# Minibinder design review: a DinB family protein

A single tryptophan stood out in the histidine-rich site on this target, a DinB family protein from Bacillales. The binder was a helical minibinder of 63 residues. All structures and binding effects described here were inferred by computation, not observed in experiments.

Target sequence: MIHNINEYVEYLESVRKRTMQYVKATPSFTLEWKPAENKFSTGDLLRHLGSSQLMFLSILEQKGWTYPGHERSKGETIEEITHYLEACHVKFIKGLLILGNDLLTKKIPTMHGHEVSSWRIMMAFIEHEIHHRGQLSSYLQNNNVEPPQIFGLKIEQVKRL

Starting binder, the first baseline: SDVEMARAMLKDVKSMPEFMIDFLGMLYVVMLDEMIADTDNEEDKEIIKEVKKEIEEYVEENN

Backbone model:
């Protein structure tokens, strides 16, 4: 059970750490690949992981629903993209710690003027990242890259009785 | 009203660029969960739940 902002940050750090294993496994030659013309390219998806943190932080800070974009200017190689993601993550963590435990109980005005409990927004961020991590896993497989094993052994590696 | 707000959210999701649907639709689902929790009228609550389901289905169809 998450009882304070530090427990949320610990959970968030564990989720992002697993995501970053997939990011670092991504070959730079895949960055322009798309599953369809109107879908994220691999590079767009990766940059989106960082830009979405900044958007969620802006919402939680009550500074508006501002999305920075996912253009190639945010990184054209895996190294540049990783740097961008790390910078976004540092900002997100620092912002959450500054906002503090009050996030667990306060309500935040949203689009259309309705209020929502900020803890629901915090959990929505986790779901969003896990969703995109799954999407990234699919992108890697479509490019013949074996996704890293982020939850331990595969079922076929379990010793038979 | 909460029902009118929920219906406006569905309309927004259906008008969004495709790259916005999955994450903004998810945020709208979060907002609708809060509205469902806060709504006392059972008929309104059921309408809002139906709208939430429509948004979730729309997001899934456009993945």
């Amino acid at each position: 059970m998450i009882h304070n902002i530090n427990e949320y940050v610990e959970y968030l750090e564990s989720v992002r750490k697993r995501t970053m294993q997939y990011v670092k496994a991504t070959p730079s030659f895949t960055l322009e690949w798309k599953p369809a013309e109107n879908k994220f390219s691999t590079g767009d998806l990766l940059r989106h992981l960082g830009s979405s943190q900044l958007m969620f932080l802006s919402i939680l800070e009550q500074k508006g629903w501002t999305y920075p974009g996912h253009e190639r200017s945010k990184g054209e190689t895996i190294e540049e993209i990783t740097h961008y993601l790390e910078a976004c993550h540092v900002k997100f963590i620092k912002g959450l710690l500054i906002l503090g435990n009050d996030l667990l109980t306060k309500k935040i005005p949203t689009m259309h003027g309705h209020e929502v409990s900020s803890w629901r927004i915090m959990m929505a961020f986790i779901e969003h990242e896990i969703h995109h991590r799954g999407q990234l896993s699919s992108y890697l497989q479509n490019n013949n890259v074996e996704p890293p094993q982020i939850f331990g052994l595969k079922i076929e590696q379990v010793k038979r009785l | 009203s909460d029902v009118e707000m929920a219906r406006a959210m569905l309309k927004d999701v259906k008008s969004m660029p495709e790259f916005m649907i999955d994450f903004l639709g998810m945020l709208y689902v979060v907002m609708l969960d809060e509205m469902i929790a806060d709504t006392d009228n059972e008929e309104d609550k059921e309408i809002i739940k139906e709208v939430k389901k429509e948004i979730e289905e729309y997001v899934e169809e456009n993945n």

The binder's helix 2 made most of the contacts. It ran from the target's loop at Asn38, Lys39 and Phe40, past His48, His128 and Trp65, to Lys107 and Arg120. Helix 1 leaned on target His112, and the end of helix 3 reached target Lys39.

## Helix 2 and its charged ends

After mutation of phenylalanine 23 to histidine, alanine 37 to lysine and aspartate 38 to proline, the binder was predicted to bind more loosely. It could not be placed reliably on the target. In the baseline, binder Phe23 had rested against target His48, Met55 and His128, and binder Asp38 had formed a salt bridge with target Lys107. A more polar ring, a lysine near target Arg120 and a helix-breaking proline could each have contributed.

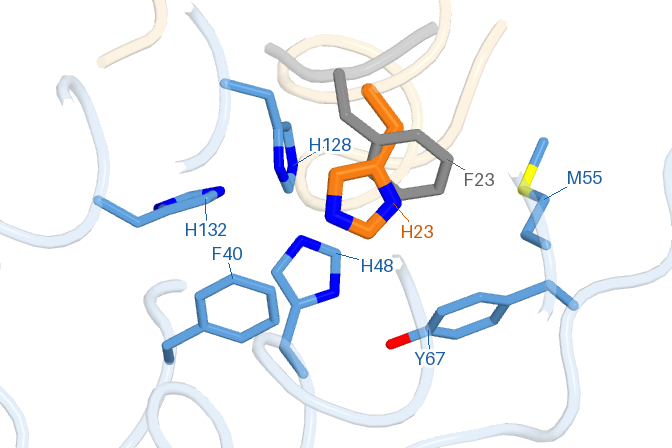
Phenylalanine 23 to histidine, laid onto the baseline pose, with the old side chain gray, the new one orange, and target residues including His48, Met55 and His128 blue. Throughout, dashed lines are the polar contacts of just the one model drawn; the text goes by what most predictions agree on, which may be fewer bonds.

With phenylalanine 19 to glutamate, aspartate 22 to valine and methionine 35 to isoleucine in place, the binder was predicted to outbind the baseline by a wide margin. Binder position 19 kept target Phe40 and traded His70 for Lys39. Binder Val22 settled against target His131 and His132, which the aspartate had only grazed, while position 35 stayed on target His114. Binder Met20 also gained target His48 and Tyr67. The credit could not be divided from this design alone, and all three mutations entered the baseline.

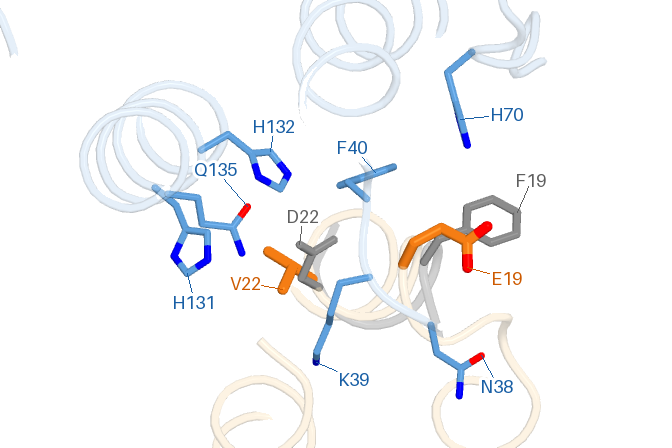
Phenylalanine 19 to glutamate and aspartate 22 to valine, with target Lys39, Phe40, His70, His131 and His132.

According to the prediction, the design combining methionine 9 to leucine, glutamate 19 to arginine and leucine 24 to aspartate bound far worse than the baseline. No dependable pose emerged. The original residues had touched target His112, the Lys39 loop and Trp65, respectively. A positive charge beside the lysine and a carboxylate beside the tryptophan were both plausible liabilities.

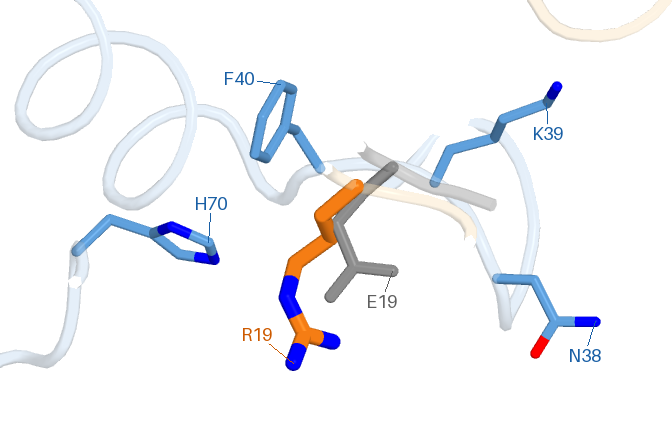
Glutamate 19 to arginine, laid onto the baseline pose beside target Asn38, Lys39 and Phe40.

Introducing methionine 9 to tyrosine, aspartate 33 to methionine and glutamate 34 to arginine sharply decreased predicted affinity and left the binder's placement uncertain. Binder Glu34 had formed salt bridges with target Lys107 and Arg120 and hydrogen bonds with the side chain and backbone of Ser117. An arginine there probably faced repulsion, although the other mutations, near target His112 and Arg120, may have shared the blame.

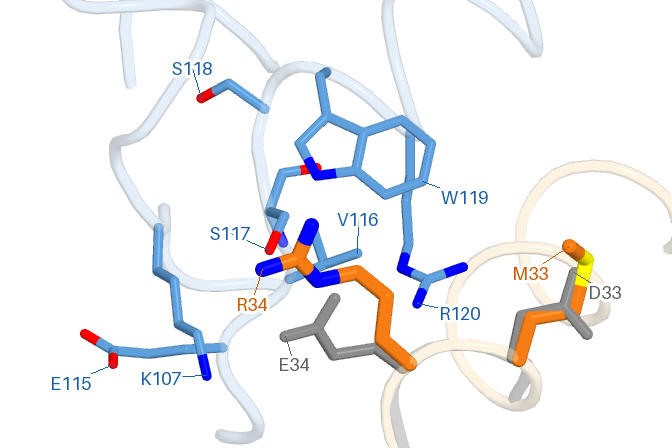
Glutamate 34 to arginine and aspartate 33 to methionine, laid onto the baseline pose near target Lys107, Ser117 and Arg120.

## The target's histidine cluster and Lys39 loop

After mutation of valine 22 to aspartate, the binder was expected to bind much more loosely. The restored aspartate made hydrogen bonds to target His48, His128 and His132 in place of the valine's nonpolar contact with His131 and His132. Nearby, binder Glu18 lost its salt bridge to target Lys39, and binder Glu19 and Met20 came away from target Phe40 and His48. The new bonds probably did not repay the cost of stripping water from a carboxylate. This reversal suggested that Val22 had contributed to the earlier gain.

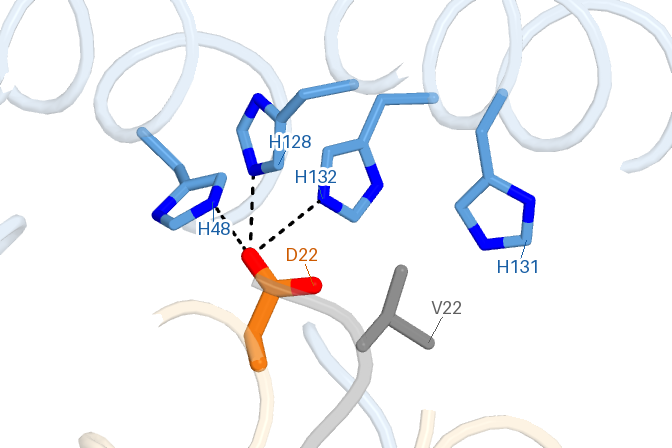
Valine 22 to aspartate among target His48, His128, His131 and His132.

With glutamate 19 to leucine in place, the modelled binder fell far short of the baseline and had no trustworthy pose. The glutamate had lain against target Lys39 and Phe40. Leucine might have suited the aromatic ring, but the result suggested that this loop preferred a polar, probably negative, group near its lysine.

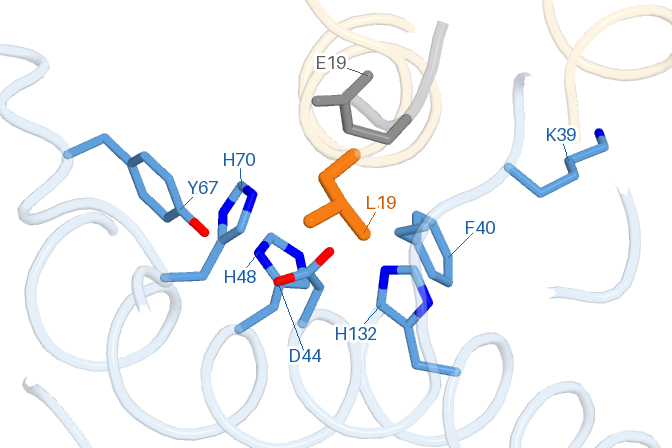
Glutamate 19 to leucine, with target Lys39, Phe40, Tyr67 and His70.

According to the prediction, the glutamate 18 to aspartate design bound about as well as the baseline, which was retained. The shorter side chain kept its hydrogen bond to target Asn38 but lost the salt bridge to Lys39. That bridge appeared to be worth little, as is common for ion pairs at the rim of an interface.

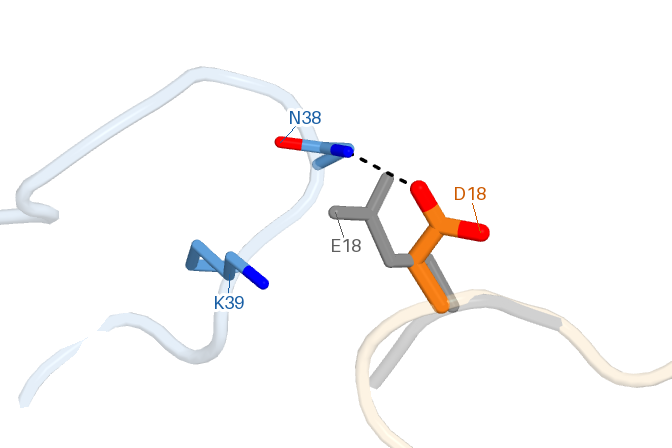
Glutamate 18 to aspartate beside target Asn38 and Lys39.

Introducing aspartate 12 to serine, glutamate 19 to asparagine and valine 30 to methionine decreased computed affinity. Binder Ser12 gave up the hydrogen bond to target His112, and binder Asn19 stayed against target Lys39 and Phe40 without a charge. Binder Met30 spread beyond target Arg120 to Val116, Ile121 and Ala124. That broader contact did not rescue the design, though no mutation's individual effect was isolated.

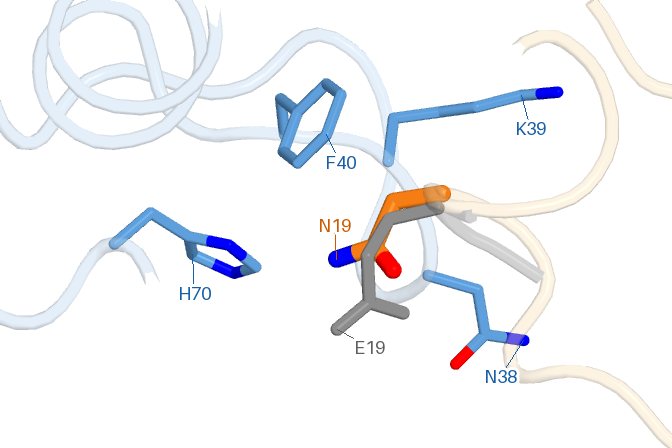
Glutamate 19 to asparagine, with target Asn38, Lys39, Phe40 and His70.

## The middle of helix 2 and the helix 1 flank

After mutation of methionine 26 to leucine, the binder was predicted to bind more tightly, and this design became the baseline. Binder Leu26 kept target Glu127 and His128 and exchanged His131 for Ala124. Leucine offers similar nonpolar bulk with fewer rotatable bonds, so it may have fitted this target helix at a smaller cost in flexibility.

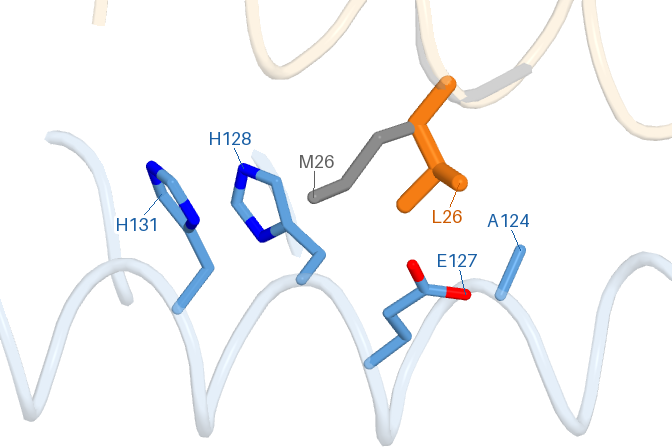
Methionine 26 to leucine, with target Ala124, Glu127, His128 and His131.

With leucine 26 to threonine in place, the binder was computed to underperform the new baseline. Threonine still touched target Ala124 and His128 but no longer reached Glu127. Binder Leu27 gained target Ile121, while binder Asp2 lost its hydrogen bond to target His114. Smaller, more polar and less suited to a helix, threonine probably filled the space poorly, and Leu26 stayed.

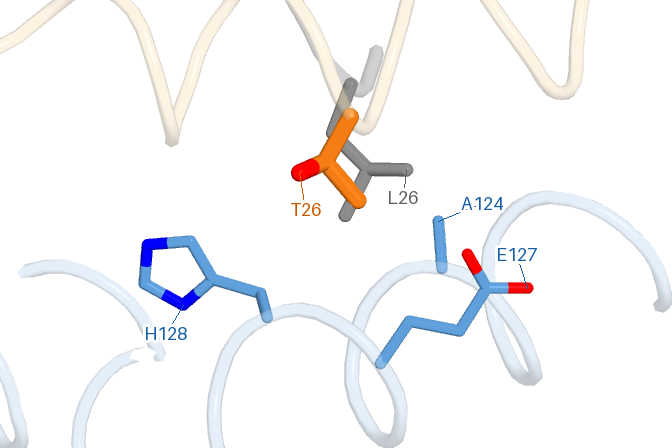
Leucine 26 to threonine beside target Ala124, Glu127 and His128.

According to the prediction, the aspartate 12 to glutamate design bound better than the baseline, and it was carried forward. Binder Glu12 preserved the hydrogen bond to target His112 and also lay against that residue. The extra methylene presumably let helix 1 reach the histidine more comfortably with the same charge.

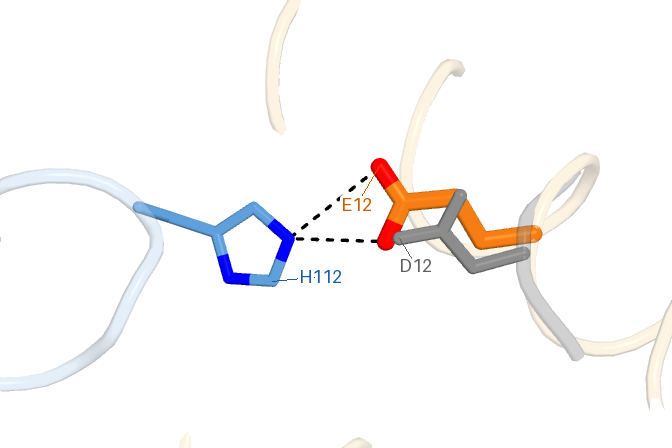
Aspartate 12 to glutamate next to target His112.

## The target's aromatic patch and neighboring strands

Introducing glutamate 18 to glutamine, methionine 31 to threonine and alanine 37 to glutamate greatly decreased predicted affinity. Binder Met31 had spanned target Trp65, Thr110 and Met111, whereas threonine reached only Val116. Binder Gln18 lacked the salt bridge to target Lys39, and binder Glu19 lost that lysine as well as its backbone hydrogen bond with target Asn38. A new salt bridge from binder Glu37 to target Arg120 did not compensate. Losing the long nonpolar side chain was one plausible cause, and loosening at the loop was another.

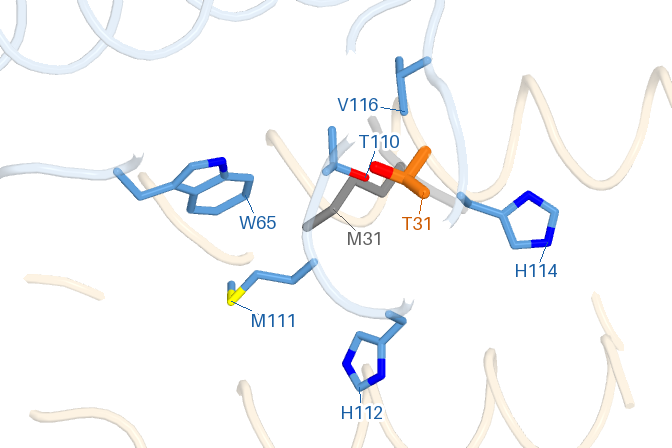
Methionine 31 to threonine, with target Trp65, Thr110, Met111 and Val116.

After mutation of phenylalanine 23 to proline, the binder was expected to bind far more loosely, and its position on the target was unresolved. The ring had nestled among target His48, Ser52, Met55, Phe56, Tyr67 and His128. Proline probably left much of that pocket empty, and, lacking a backbone hydrogen-bond donor, may also have distorted helix 2.

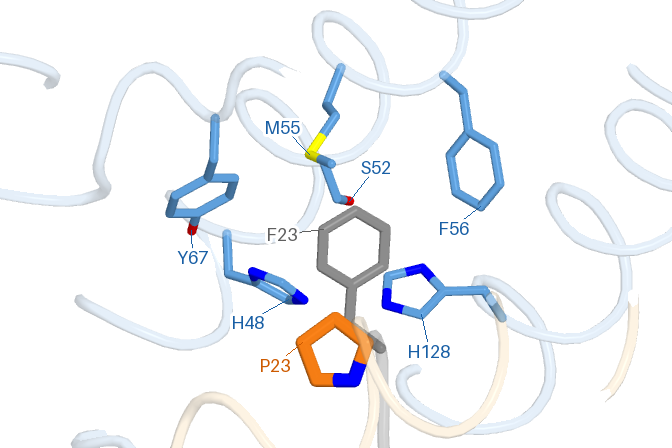
Phenylalanine 23 to proline, laid onto the baseline pose among target His48, Met55, Phe56, Tyr67 and His128.

With methionine 31 to glutamate, glutamate 34 to aspartate and asparagine 63 to serine in place, the binder was predicted to trail the baseline badly. Binder Glu31 left the target's Trp65 patch for Val116 and a salt bridge with Arg120. Binder Asp34 also held that arginine but lost target Lys107, Val116 and Ser117. Binder Ser63 formed a hydrogen bond with target His131. The new polar contacts were apparently a poor exchange for those surrendered.

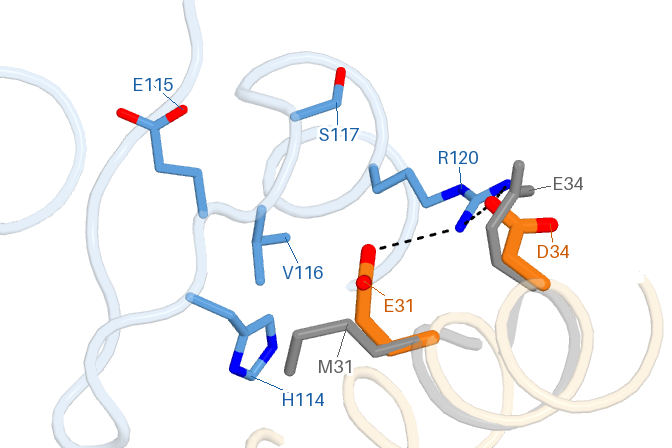
Glutamate 34 to aspartate and methionine 31 to glutamate, with the old binder laid onto the new pose near target Val116, Ser117 and Arg120.

According to the prediction, the design combining phenylalanine 23 to proline, methionine 31 to glutamate and glutamate 61 to alanine bound far worse than the baseline. Binder Pro23 retained target Met55, Phe56 and His128 but lost His48, Ser52 and Tyr67. Binder Glu31 again left target Trp65, this time hydrogen bonding to Thr110 and His112. Binder position 61 made no lasting contact in either form. Given its effect alone, the proline could have accounted for the drop.

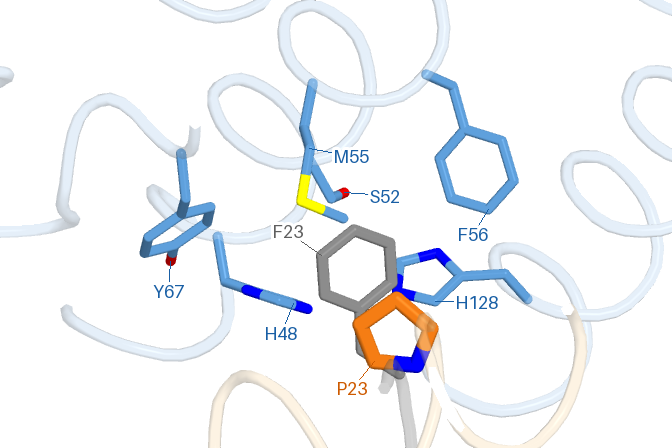
Phenylalanine 23 to proline, with target His48, Ser52, Met55, Phe56, Tyr67 and His128.

## The binder's C-terminus and the edges of helix 2

Introducing asparagine 63 to serine alone steeply decreased computed affinity. The terminal asparagine had only brushed target Lys39, His131 and Gln135, while serine formed a hydrogen bond with His131. Elsewhere, binder Glu19 lost its backbone bond to target Asn38, and nonpolar contacts along helix 2 were both gained and lost. These small shifts did not explain so large an effect.

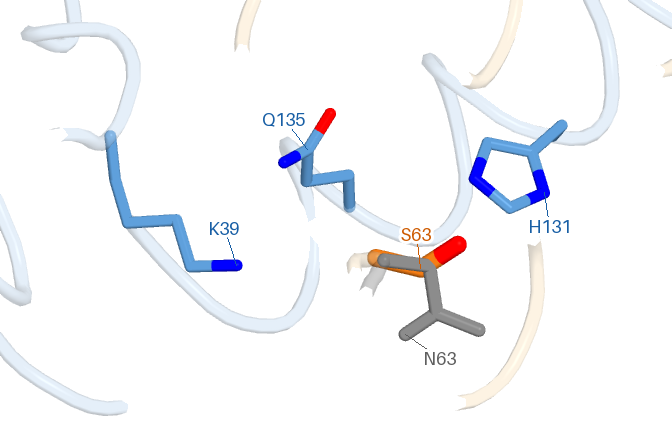
Asparagine 63 to serine near target Lys39, His131 and Gln135.

After mutation of glutamate 34 to aspartate alone, the binder was predicted to bind much more loosely. Aspartate kept the salt bridges to target Lys107 and Arg120 and the hydrogen bonds to Ser117, although it sat less snugly against the serine. Binder Val22 lost target His132, and binder Met31 moved from target Met111 to Val116. The shorter side chain may have pulled the helix out of its best position, but the contacts accounted only partly for the loss.

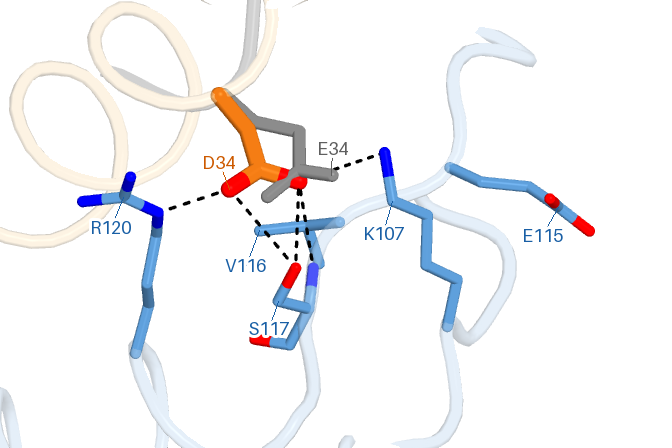
Glutamate 34 to aspartate, with target Lys107, Val116, Ser117 and Arg120.

With leucine 24 to glycine in place, the modelled binder fell far below the baseline. The leucine had made only glancing contact with target Met55, yet without it the pose shifted. Binder Met5 left target His112 and binder Glu18 and Glu19 lost contacts with target Asn38, while new contacts formed with target Met55, Tyr67 and His128. Glycine may have destabilized helix 2 or removed support within the binder's own fold.

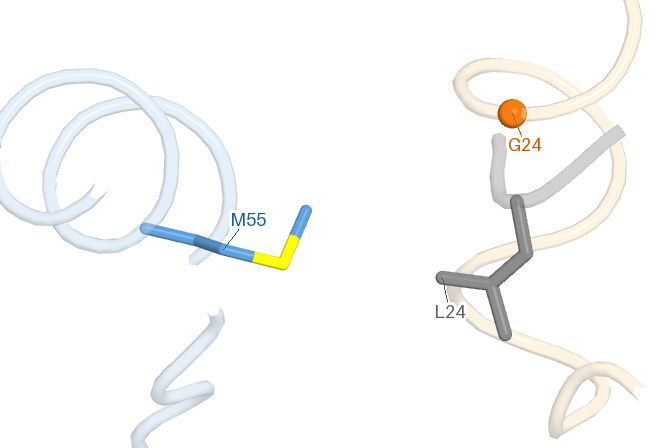
Leucine 24 to glycine beside target Met55.

## The interface as a whole

The best design was the baseline established by aspartate 12 to glutamate. It also carried phenylalanine 19 to glutamate, aspartate 22 to valine, methionine 26 to leucine and methionine 35 to isoleucine. It was predicted to bind far better than the starting binder, with a confidently modelled interface.

Final binder sequence: SDVEMARAMLKEVKSMPEEMIVFLGLLYVVMLDEIIADTDNEEDKEIIKEVKKEIEEYVEENN

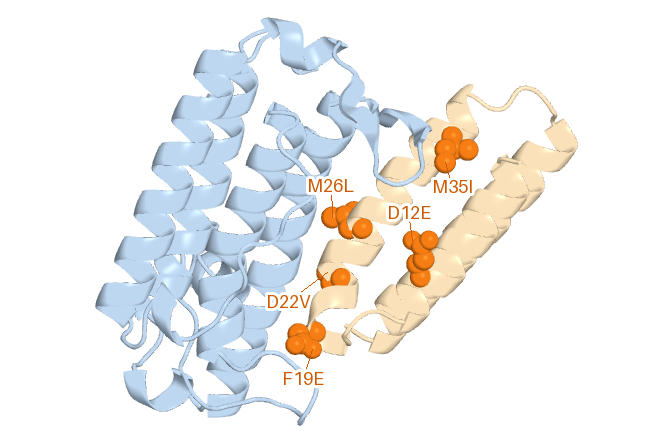
The final complex, with the target pale blue, the binder pale orange and the side chains that differ from the start as orange spheres.

The predictions favored an intact helix 2 with a nonpolar middle and acidic ends. In the middle, they preferred valine at binder position 22 against target His131 and His132, phenylalanine at 23 in the pocket around target Met55 and Phe56, and leucine at 26 against target Ala124, Glu127 and His128. Binder Leu27 and Met31 covered target Trp65 and binder Ile35 met target His114, although none of these was tested alone.

Around that core, the predictions favored glutamate at binder position 19 by the target's Lys39 loop, at 34 against target Lys107, Ser117 and Arg120, and at 12 on helix 1 against target His112. Length mattered at 12 and 34, whereas position 18 accepted either acid. They disfavored a carboxylate at 22, leucine at 19, threonine at 26, and proline or glycine in the middle of helix 2. They also favored keeping binder Leu24 and Asn63 despite their faint contacts, and they did not reliably reward an added hydrogen bond or salt bridge.